# Substitutions in a nanobody against a bacterial YCII-related domain

A phenylalanine on a helix is the most distinctive feature of this site. It offers a broad aromatic face, and a glutamate follows it directly in the sequence. Greasy surface and negative charge therefore sit side by side, and a binder has to deal with both. The target is a YCII-related domain-containing protein from bacteria, and the binder is a nanobody of 119 residues.

Structures and binding effects alike were computed from models, not measured, so each one is a prediction.

Target sequence: MILYSAYFKTVNKALDEEIRQAHLDYIYKLMDDGVIVAKGPFTDHSGGLIIYKASDFEEASGYVMQDPVCLHGSRTVEIKEWKSSLEV

Starting nanobody: EVQLVESGGGVVQPGGSLRLSCAASGSILNAFQMAWYRQAPGKQRELVALIDRGGNTESADSVKGRFTISRVNAKDTVYLQMNSLRPEDTALYYCYMVLISGGRLFQYWGQGTLVTVSS

Predicted complex (target, then binder):
Amino acid sequence: MILYSAYFKTVNKALDEEIRQAHLDYIYKLMDDGVIVAKGPFTDHSGGLIIYKASDFEEASGYVMQDPVCLHGSRTVEIKEWKSSLEV
Amino acid sequence: EVQLVESGGGVVQPGGSLRLSCAASGSILNAFQMAWYRQAPGKQRELVALIDRGGNTESADSVKGRFTISRVNAKDTVYLQMNSLRPEDTALYYCYMVLISGGRLFQYWGQGTLVTVSS
């Protein structure tokens, strides 16, 4: 199915830590809504990957850009439409 | 490629007003999101106000009721009207734009315009 990958890179570690709980609250809400189907930090602490279920790139971008880490600018992000083997 | 150029910064007394402008080198009609950020000396860059493609706006709590973001698509320009300015509003103000094109997200920053609020 078509999913959306968001590749996050942390560019302000101090700010990212300050807003970490707000970010997690947002992520868990989207997981409860069935929008986020997978998430996790990279083991090198450079950032993380989150996989979104959305109808199109614009809807996915809306979910991504409302994340506190994007709103406050603690991370940069790249979004790709992903033709996945997953069915969720 | 889009370039963003801020202007309208300056020195103003507390309680004064300024209007910042951000001129884009390309069309802003389909910009997904435009925003103003600010960075005071020794502080982290923070969101001030944003406006989405539908014209919906949000502002930081610290500026609500005092600052208004707007966009004029025909001029490819975004504005920040700053009223009732306070010394804590002293910062370098940056314009920011998010464009979605060809299934890709592009982010553009201006170089900033300085606002100083002092007696």

Residues are numbered sequentially along each chain, not by an antibody scheme. The phenylalanine is target Phe57 and the glutamate is target Glu58. Around them lie Ser61, Gly62 and Met65 on helices, Leu71 further along, and Ile79 and Glu81 on a strand.

In the starting model, binder Phe32 in CDR1 packed against Glu58, Ser61, Gly62 and Met65. Arg53 in CDR2 formed a salt bridge with Glu58. In CDR3, Ile100 lay on Phe57, Leu105 touched Phe57, Met65 and Ile79, and Gln107 hydrogen-bonded to the backbone of Val77. From the framework, Tyr37 hydrogen-bonded to the backbone of Leu71, and Gln44 rested on Leu15.

Each mutant below was compared with the best design up to that point, called the baseline.

## Gly103→Leu

There was reason to expect that Gly103→Leu made binding to the target stronger. Position 103 is in CDR3, where the glycine came only loosely near target Phe57 and Ile79. The leucine packed against Phe57 and Glu81. Glycine has no side chain to offer, so the likely gain was hydrophobic surface against the aromatic ring. Leu103 was carried forward into the baseline.

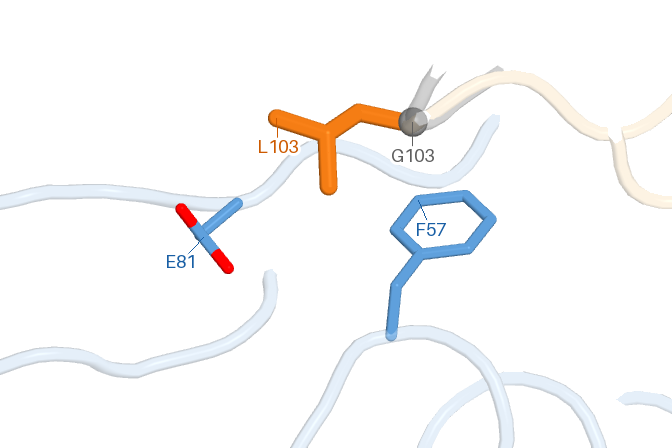
Close-up of Gly103→Leu, with the old side chain in gray, the new one in orange, and target residues Phe57 and Glu81 in blue. Here and below, any dashes link polar atoms that lie close in one sampled model; only those that persist from model to model count as bonds in the text.

## Asp52→Asn

When Asp52→Asn was introduced into the baseline, predicted binding was left essentially unchanged. This CDR2 residue had no steady contact with the target as aspartate, and it had none as asparagine. Removing a negative charge probably mattered little because the side chain did not take part in the interface. The baseline kept Asp52.

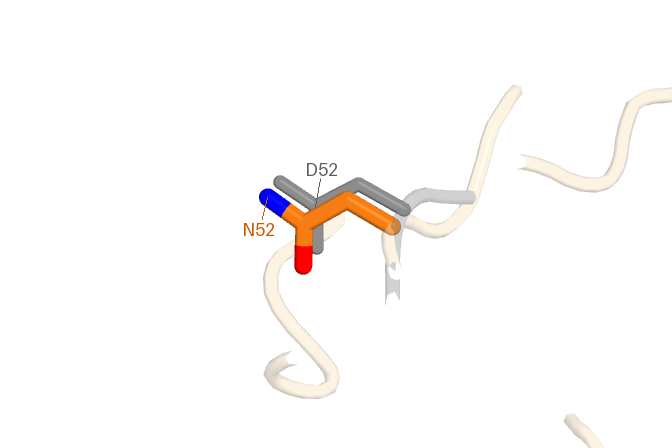
Close-up of Asp52→Asn, with no target residue close enough to be drawn.

## Val98→Ser

Once Val98→Ser was introduced, the binder was predicted to become neither tighter nor weaker. Val98, in CDR3, had only a loose approach to target Met65, and the smaller, polar serine lost it. Two neighbors also shifted: Phe32 no longer packed on Glu58, nor Leu105 on Phe57. The contacts alone would suggest some cost, and they do not explain why none was predicted. The baseline kept Val98.

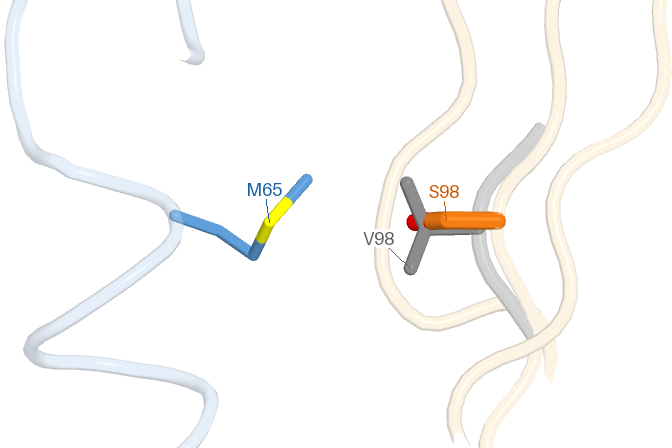
Close-up of Val98→Ser beside target residue Met65.

## Arg104→Val

With Arg104→Val, the binder appeared, in the predictions, to bind the target just as tightly. Arg104 sits in CDR3 next to Leu103, but it only skirted target Phe57, and valine did the same. Exchanging a long, charged side chain for a short, greasy one probably had little effect because neither made a firm contact. The baseline kept Arg104.

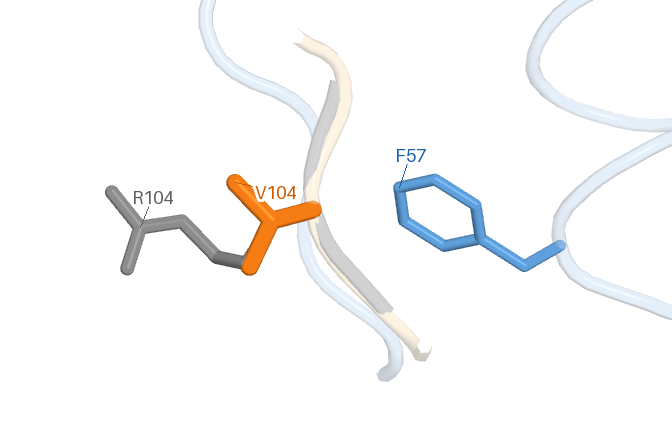
Close-up of Arg104→Val beside target residue Phe57.

## Val98→Met

Val98→Met likely disfavored complex formation. The longer methionine did pack against target Met65, which valine had only approached. Elsewhere, though, Phe32 lost its packing on Ser61, and Leu105 lost its packing on Phe57. The extra bulk may have gained one contact at the expense of better ones nearby. The baseline kept Val98.

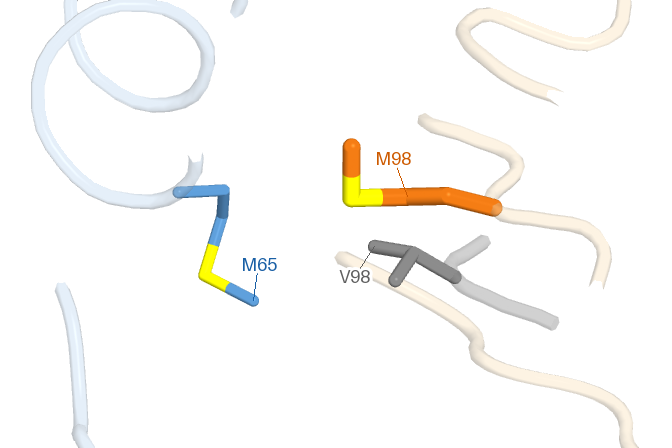
Close-up of Val98→Met beside target residue Met65.

## Gln107→Tyr

As long as Gln107→Tyr was included, the binder was expected to underperform the baseline. Gln107 lies late in CDR3. In the current baseline it stayed only loosely near target Met65 and Val77, and tyrosine did no better. Leu105 even gained packing on Ile79. The listed contacts therefore do not account for the loss, although the larger aromatic side chain may have fitted poorly. The baseline kept Gln107.

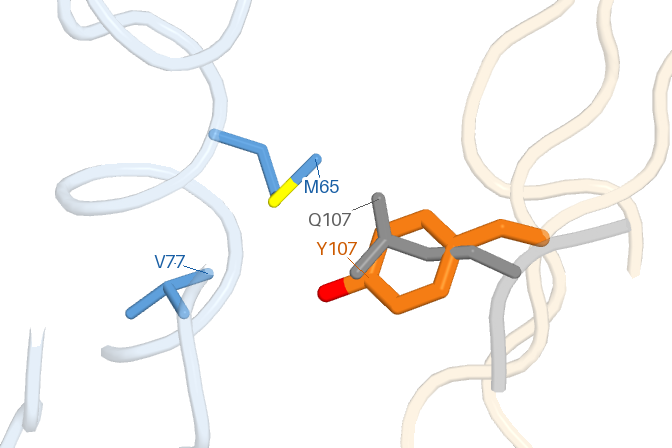
Close-up of Gln107→Tyr beside target residues Met65 and Val77.

## Leu105→Tyr

There was reason to expect that Leu105→Tyr made binding to the target much weaker. In the baseline, Leu105 of CDR3 packed against target Phe57 and Met65. With tyrosine, the model no longer placed the binder reliably, so no new contacts can be read. A plausible reason is that this greasy spot had no room for a larger side chain with a polar hydroxyl. The baseline kept Leu105.

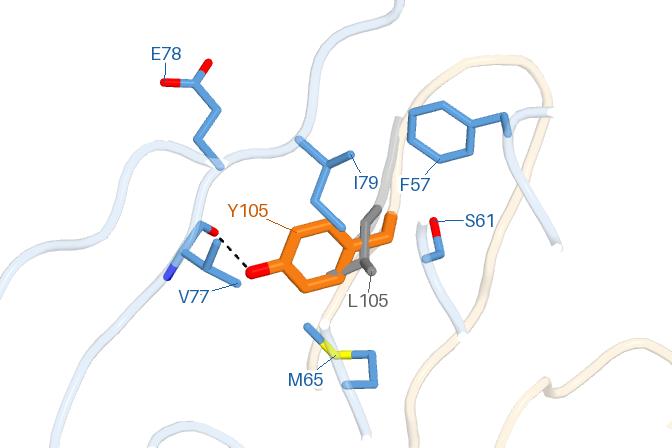
Close-up of Leu105→Tyr with target residues including Phe57, Met65 and Ile79.

## Leu103→Ile

When Leu103→Ile was introduced into the baseline, predicted binding was weakened. Leu103 had packed on both target Phe57 and Glu81, whereas isoleucine kept only Phe57. The two side chains are equally greasy and of the same size, so the difference probably came from shape, since isoleucine branches closer to the backbone. The baseline kept Leu103.

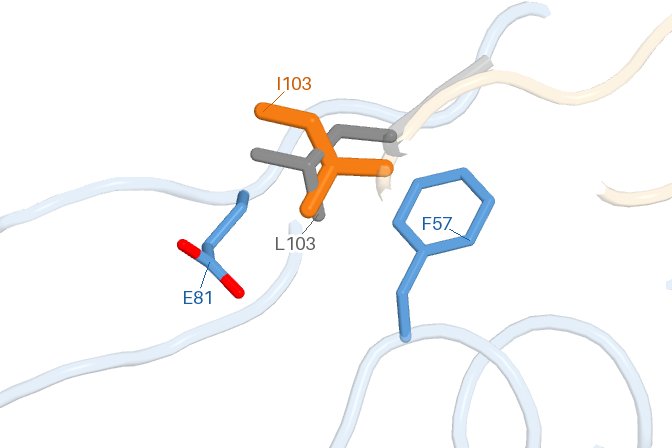
Close-up of Leu103→Ile beside target residues Phe57 and Glu81.

## Gln107→Glu

Once Gln107→Glu was introduced, the binder was predicted to become neither tighter nor weaker. Glutamate stayed loosely near target Met65 but gave up the approach to Val77. The two side chains are nearly the same size, and the added negative charge met no firm partner, which may be why little changed. The baseline kept Gln107.

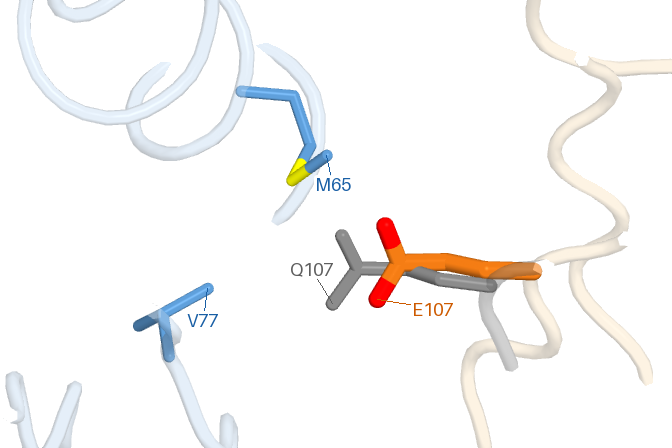
Close-up of Gln107→Glu beside target residues Met65 and Val77.

## Leu103→Trp

With Leu103→Trp, the binder appeared, in the predictions, to bind the target far less tightly. An aromatic side chain might seem a natural partner for target Phe57, but the model lost any dependable placement of the complex. The packing of Leu103 on Phe57 and Glu81 could not be shown to survive. Tryptophan is much larger than leucine, and its bulk was probably the problem. The baseline kept Leu103.

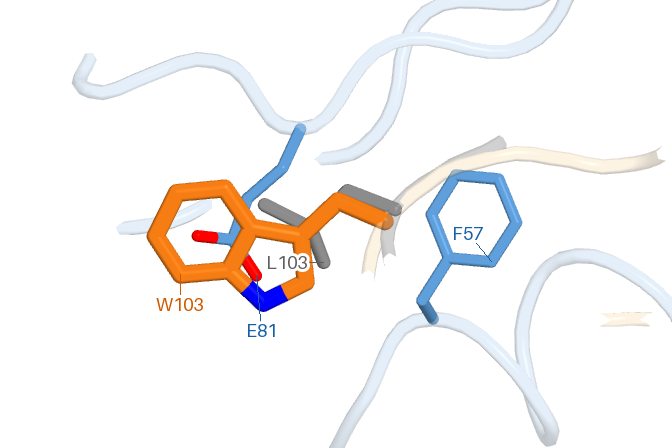
Close-up of Leu103→Trp beside target residues Phe57 and Glu81.

## Leu103→Pro

Leu103→Pro likely disfavored complex formation. Proline came only loosely near target Phe57 and Ile79, where leucine had packed firmly on Phe57 and Glu81. Its compact ring offers less greasy surface and also restricts the backbone, and either could have contributed to the loss. The baseline kept Leu103.

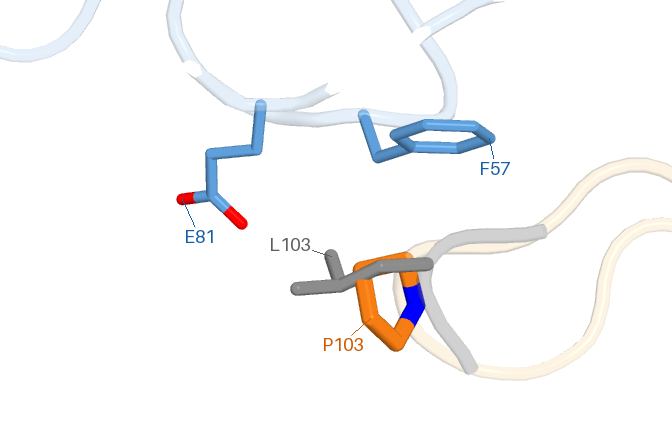
Close-up of Leu103→Pro beside target residues Phe57 and Glu81.

## Phe32→Gly / Leu103→Trp / Arg104→Tyr / Leu105→Trp

As long as Phe32→Gly / Leu103→Trp / Arg104→Tyr / Leu105→Trp was included, the binder was expected to underperform the baseline by a wide margin. The quadruple mutant removed the CDR1 side chain that packed on target Glu58, Ser61 and Gly62, and it put three large aromatics in a row in CDR3. No reliable pose remained. Leu103→Trp had already been predicted to do great harm alone, but the shares of the other three cannot be separated. All four positions stayed as they were in the baseline.

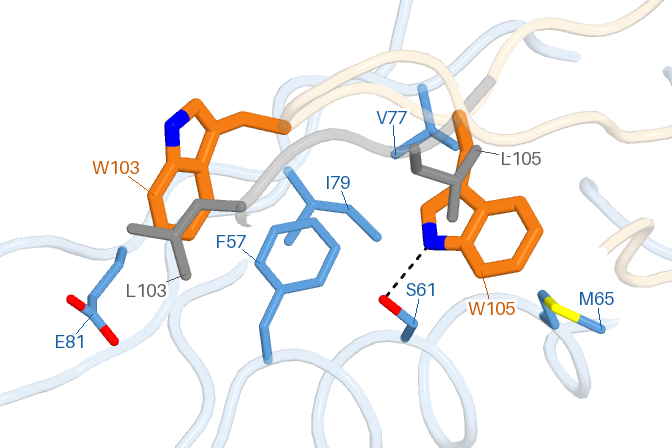
Close-up of Leu103→Trp and Leu105→Trp with target residues including Phe57, Met65 and Glu81.

## Leu103→His

There was reason to expect that Leu103→His made binding to the target weaker. Histidine still packed on target Phe57, and it exchanged leucine's packing on Glu81 for a hydrogen bond to that residue. The new polar contact apparently did not make up for the lost greasy surface. The baseline kept Leu103.

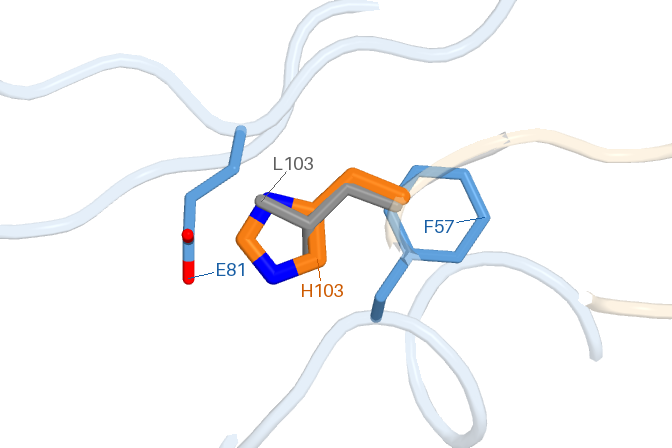
Close-up of Leu103→His beside target residues Phe57 and Glu81.

## Phe32→Pro

When Phe32→Pro was introduced into the baseline, predicted binding was severely weakened. Phe32 of CDR1 had covered target Glu58, Ser61 and Gly62. With proline, the model gave no trustworthy placement. Proline is smaller and stiffens the backbone, so both the lost surface and a disturbed loop are possible causes. The baseline kept Phe32.

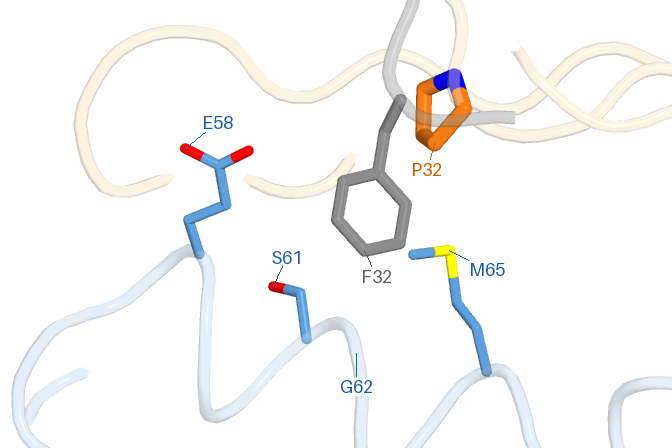
Close-up of Phe32→Pro beside target residues Glu58, Ser61, Gly62 and Met65.

## Phe32→Leu / Asp52→Asn / Arg53→Lys / Arg104→Glu

Once Phe32→Leu / Asp52→Asn / Arg53→Lys / Arg104→Glu was introduced, the binder was predicted to become tighter. Leu32 kept its packing on target Ser61 and Gly62 but let go of Glu58. Lys53, also positively charged, preserved the salt bridge with Glu58. Asn52 still touched nothing steadily, and Glu104 only skirted Phe57, as arginine had. Asp52→Asn alone had been neutral, but nothing isolates the other three, so the gain belongs to the set. All four substitutions were carried forward.

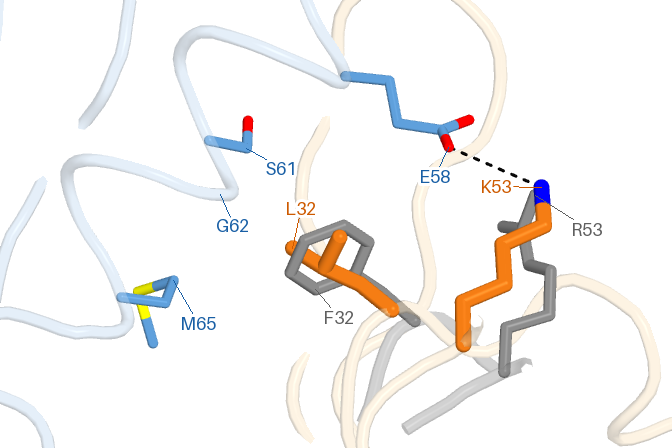
Close-up of Phe32→Leu and Arg53→Lys beside target residues Glu58, Ser61, Gly62 and Met65.

## Leu32→Met / Tyr96→Ser / Gly102→Leu / Leu105→Asn

With Leu32→Met / Tyr96→Ser / Gly102→Leu / Leu105→Asn, the binder appeared, in the predictions, to bind the target far less tightly. In the baseline, Leu32 packed on target Ser61 and Gly62 and Leu105 on Met65, while Tyr96 and Gly102 made only glancing approaches. The mutant had no dependable pose. Placing polar asparagine where leucine met Met65 may have hurt, but the four effects cannot be separated. None was kept.

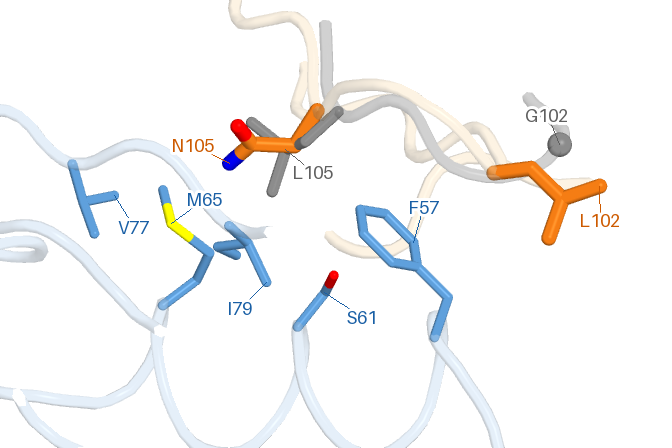
Close-up of Gly102→Leu and Leu105→Asn, laid onto the earlier design's pose, with target residues including Phe57, Met65 and Ile79.

## Leu32→Phe / Leu50→Ile / Glu58→Gly / Leu103→Met

Leu32→Phe / Leu50→Ile / Glu58→Gly / Leu103→Met likely disfavored complex formation, and strongly. Phe32 regained packing on target Glu58 and Met65, and Met103 held on to Phe57 and Glu81. The losses lay elsewhere. In CDR2, Ile50 only grazed target Leu71, where Leu50 had packed, and the binder's own Glu58 lost its loose approach to Gln66 and Leu71 on becoming glycine. Ile100 also left Ser61. Weaker cover over Leu71 may have contributed, but no single substitution can be blamed. None was kept.

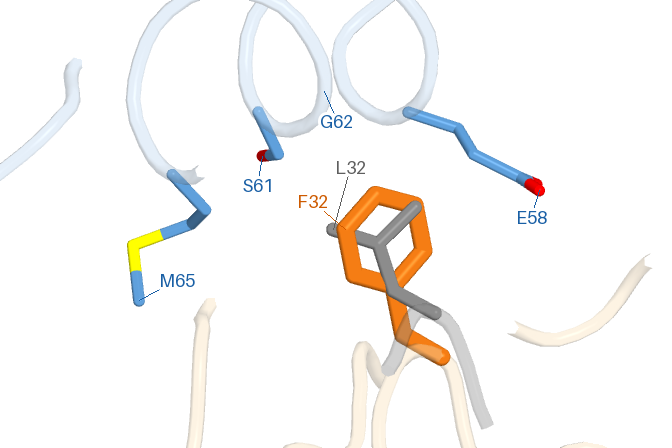
Close-up of Leu32→Phe beside target residues Glu58, Ser61, Gly62 and Met65.

## Gln33→Met

As long as Gln33→Met was included, the binder was expected to outbind the baseline. Gln33 of CDR1 had hydrogen-bonded to the backbone of target Met65. Methionine gave up that bond and packed on Leu71 instead. The likely reason is that a flexible, greasy side chain suited the hydrophobic leucine better than a polar one did. Met33 was carried forward.

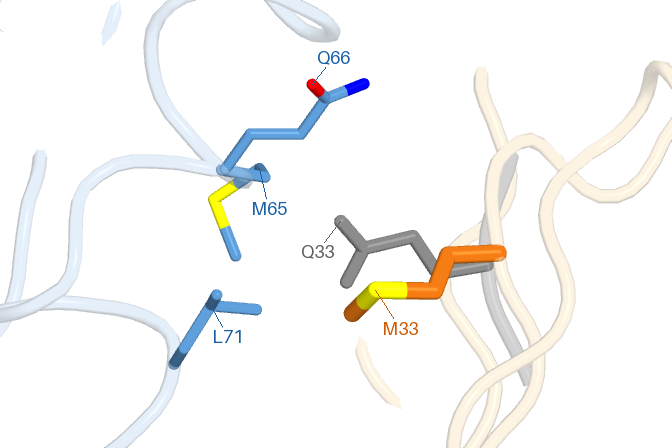
Close-up of Gln33→Met beside target residues Met65, Gln66 and Leu71.

## Leu32→Tyr

There was reason to expect that Leu32→Tyr made binding to the target much weaker. Tyr32 packed on target Glu58 but left Ser61 and Gly62. Around it, Met33 lost its packing on Leu71, and Lys53 lost its salt bridge with Glu58. The larger, more polar side chain probably upset its neighbors as well as its own contacts. The baseline kept Leu32.

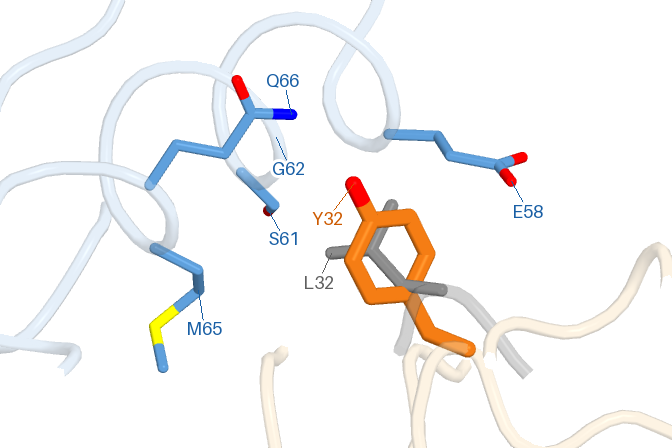
Close-up of Leu32→Tyr with target residues including Glu58, Ser61 and Gly62.

## The best design

The best design was therefore the Gln33→Met mutant. It carried Phe32→Leu, Gln33→Met, Asp52→Asn, Arg53→Lys, Gly103→Leu and Arg104→Glu relative to the start, and it was predicted to bind far better than the starting nanobody.

Final nanobody: EVQLVESGGGVVQPGGSLRLSCAASGSILNALMMAWYRQAPGKQRELVALINKGGNTESADSVKGRFTISRVNAKDTVYLQMNSLRPEDTALYYCYMVLISGLELFQYWGQGTLVTVSS

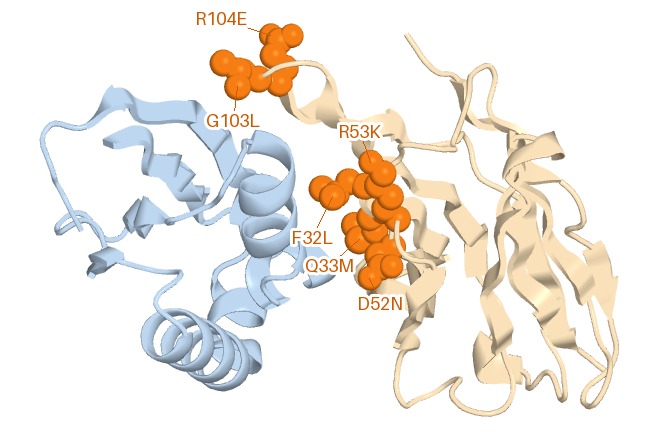
The whole final complex, with the target in pale blue, the binder in pale orange, and the side chains that differ from the start as orange spheres.

## What this target wants from a binder

The predictions favor a greasy CDR3 over target Phe57. Position 103 carried much of this: leucine was favored over glycine, isoleucine, proline, histidine and, most clearly, tryptophan. Methionine there was tried only in a group. At position 105, leucine is the safe choice. Tyrosine was predicted to be very harmful, while tryptophan and asparagine appeared only in failed combinations. Ile100 also lay on Phe57 and was never varied.

Target Glu58 calls for a positive charge at position 53. Arginine and lysine both formed the salt bridge, though their relative merit was not isolated. Target Leu71 favors hydrophobic cover, with Met33 predicted to improve on glutamine and Leu50 packing beside it. Tyr37 adds a hydrogen bond to the backbone of Leu71.

Position 32 needs a compact, greasy side chain over Ser61 and Gly62. Leucine served well within a favorable set and phenylalanine was workable, but proline and tyrosine were predicted to be very costly. Position 98 tolerated valine or serine but not the longer methionine, and position 107 accepted glutamine or glutamate but not tyrosine. Asp52→Asn and Arg104→Val changed little, so those positions appear permissive.

Above all, the predictions advise against forcing large aromatic side chains into CDR3 at 103 or 105, however inviting Phe57 looks. They also warn that a new contact is no guarantee of a gain, because its neighbors may pay for it.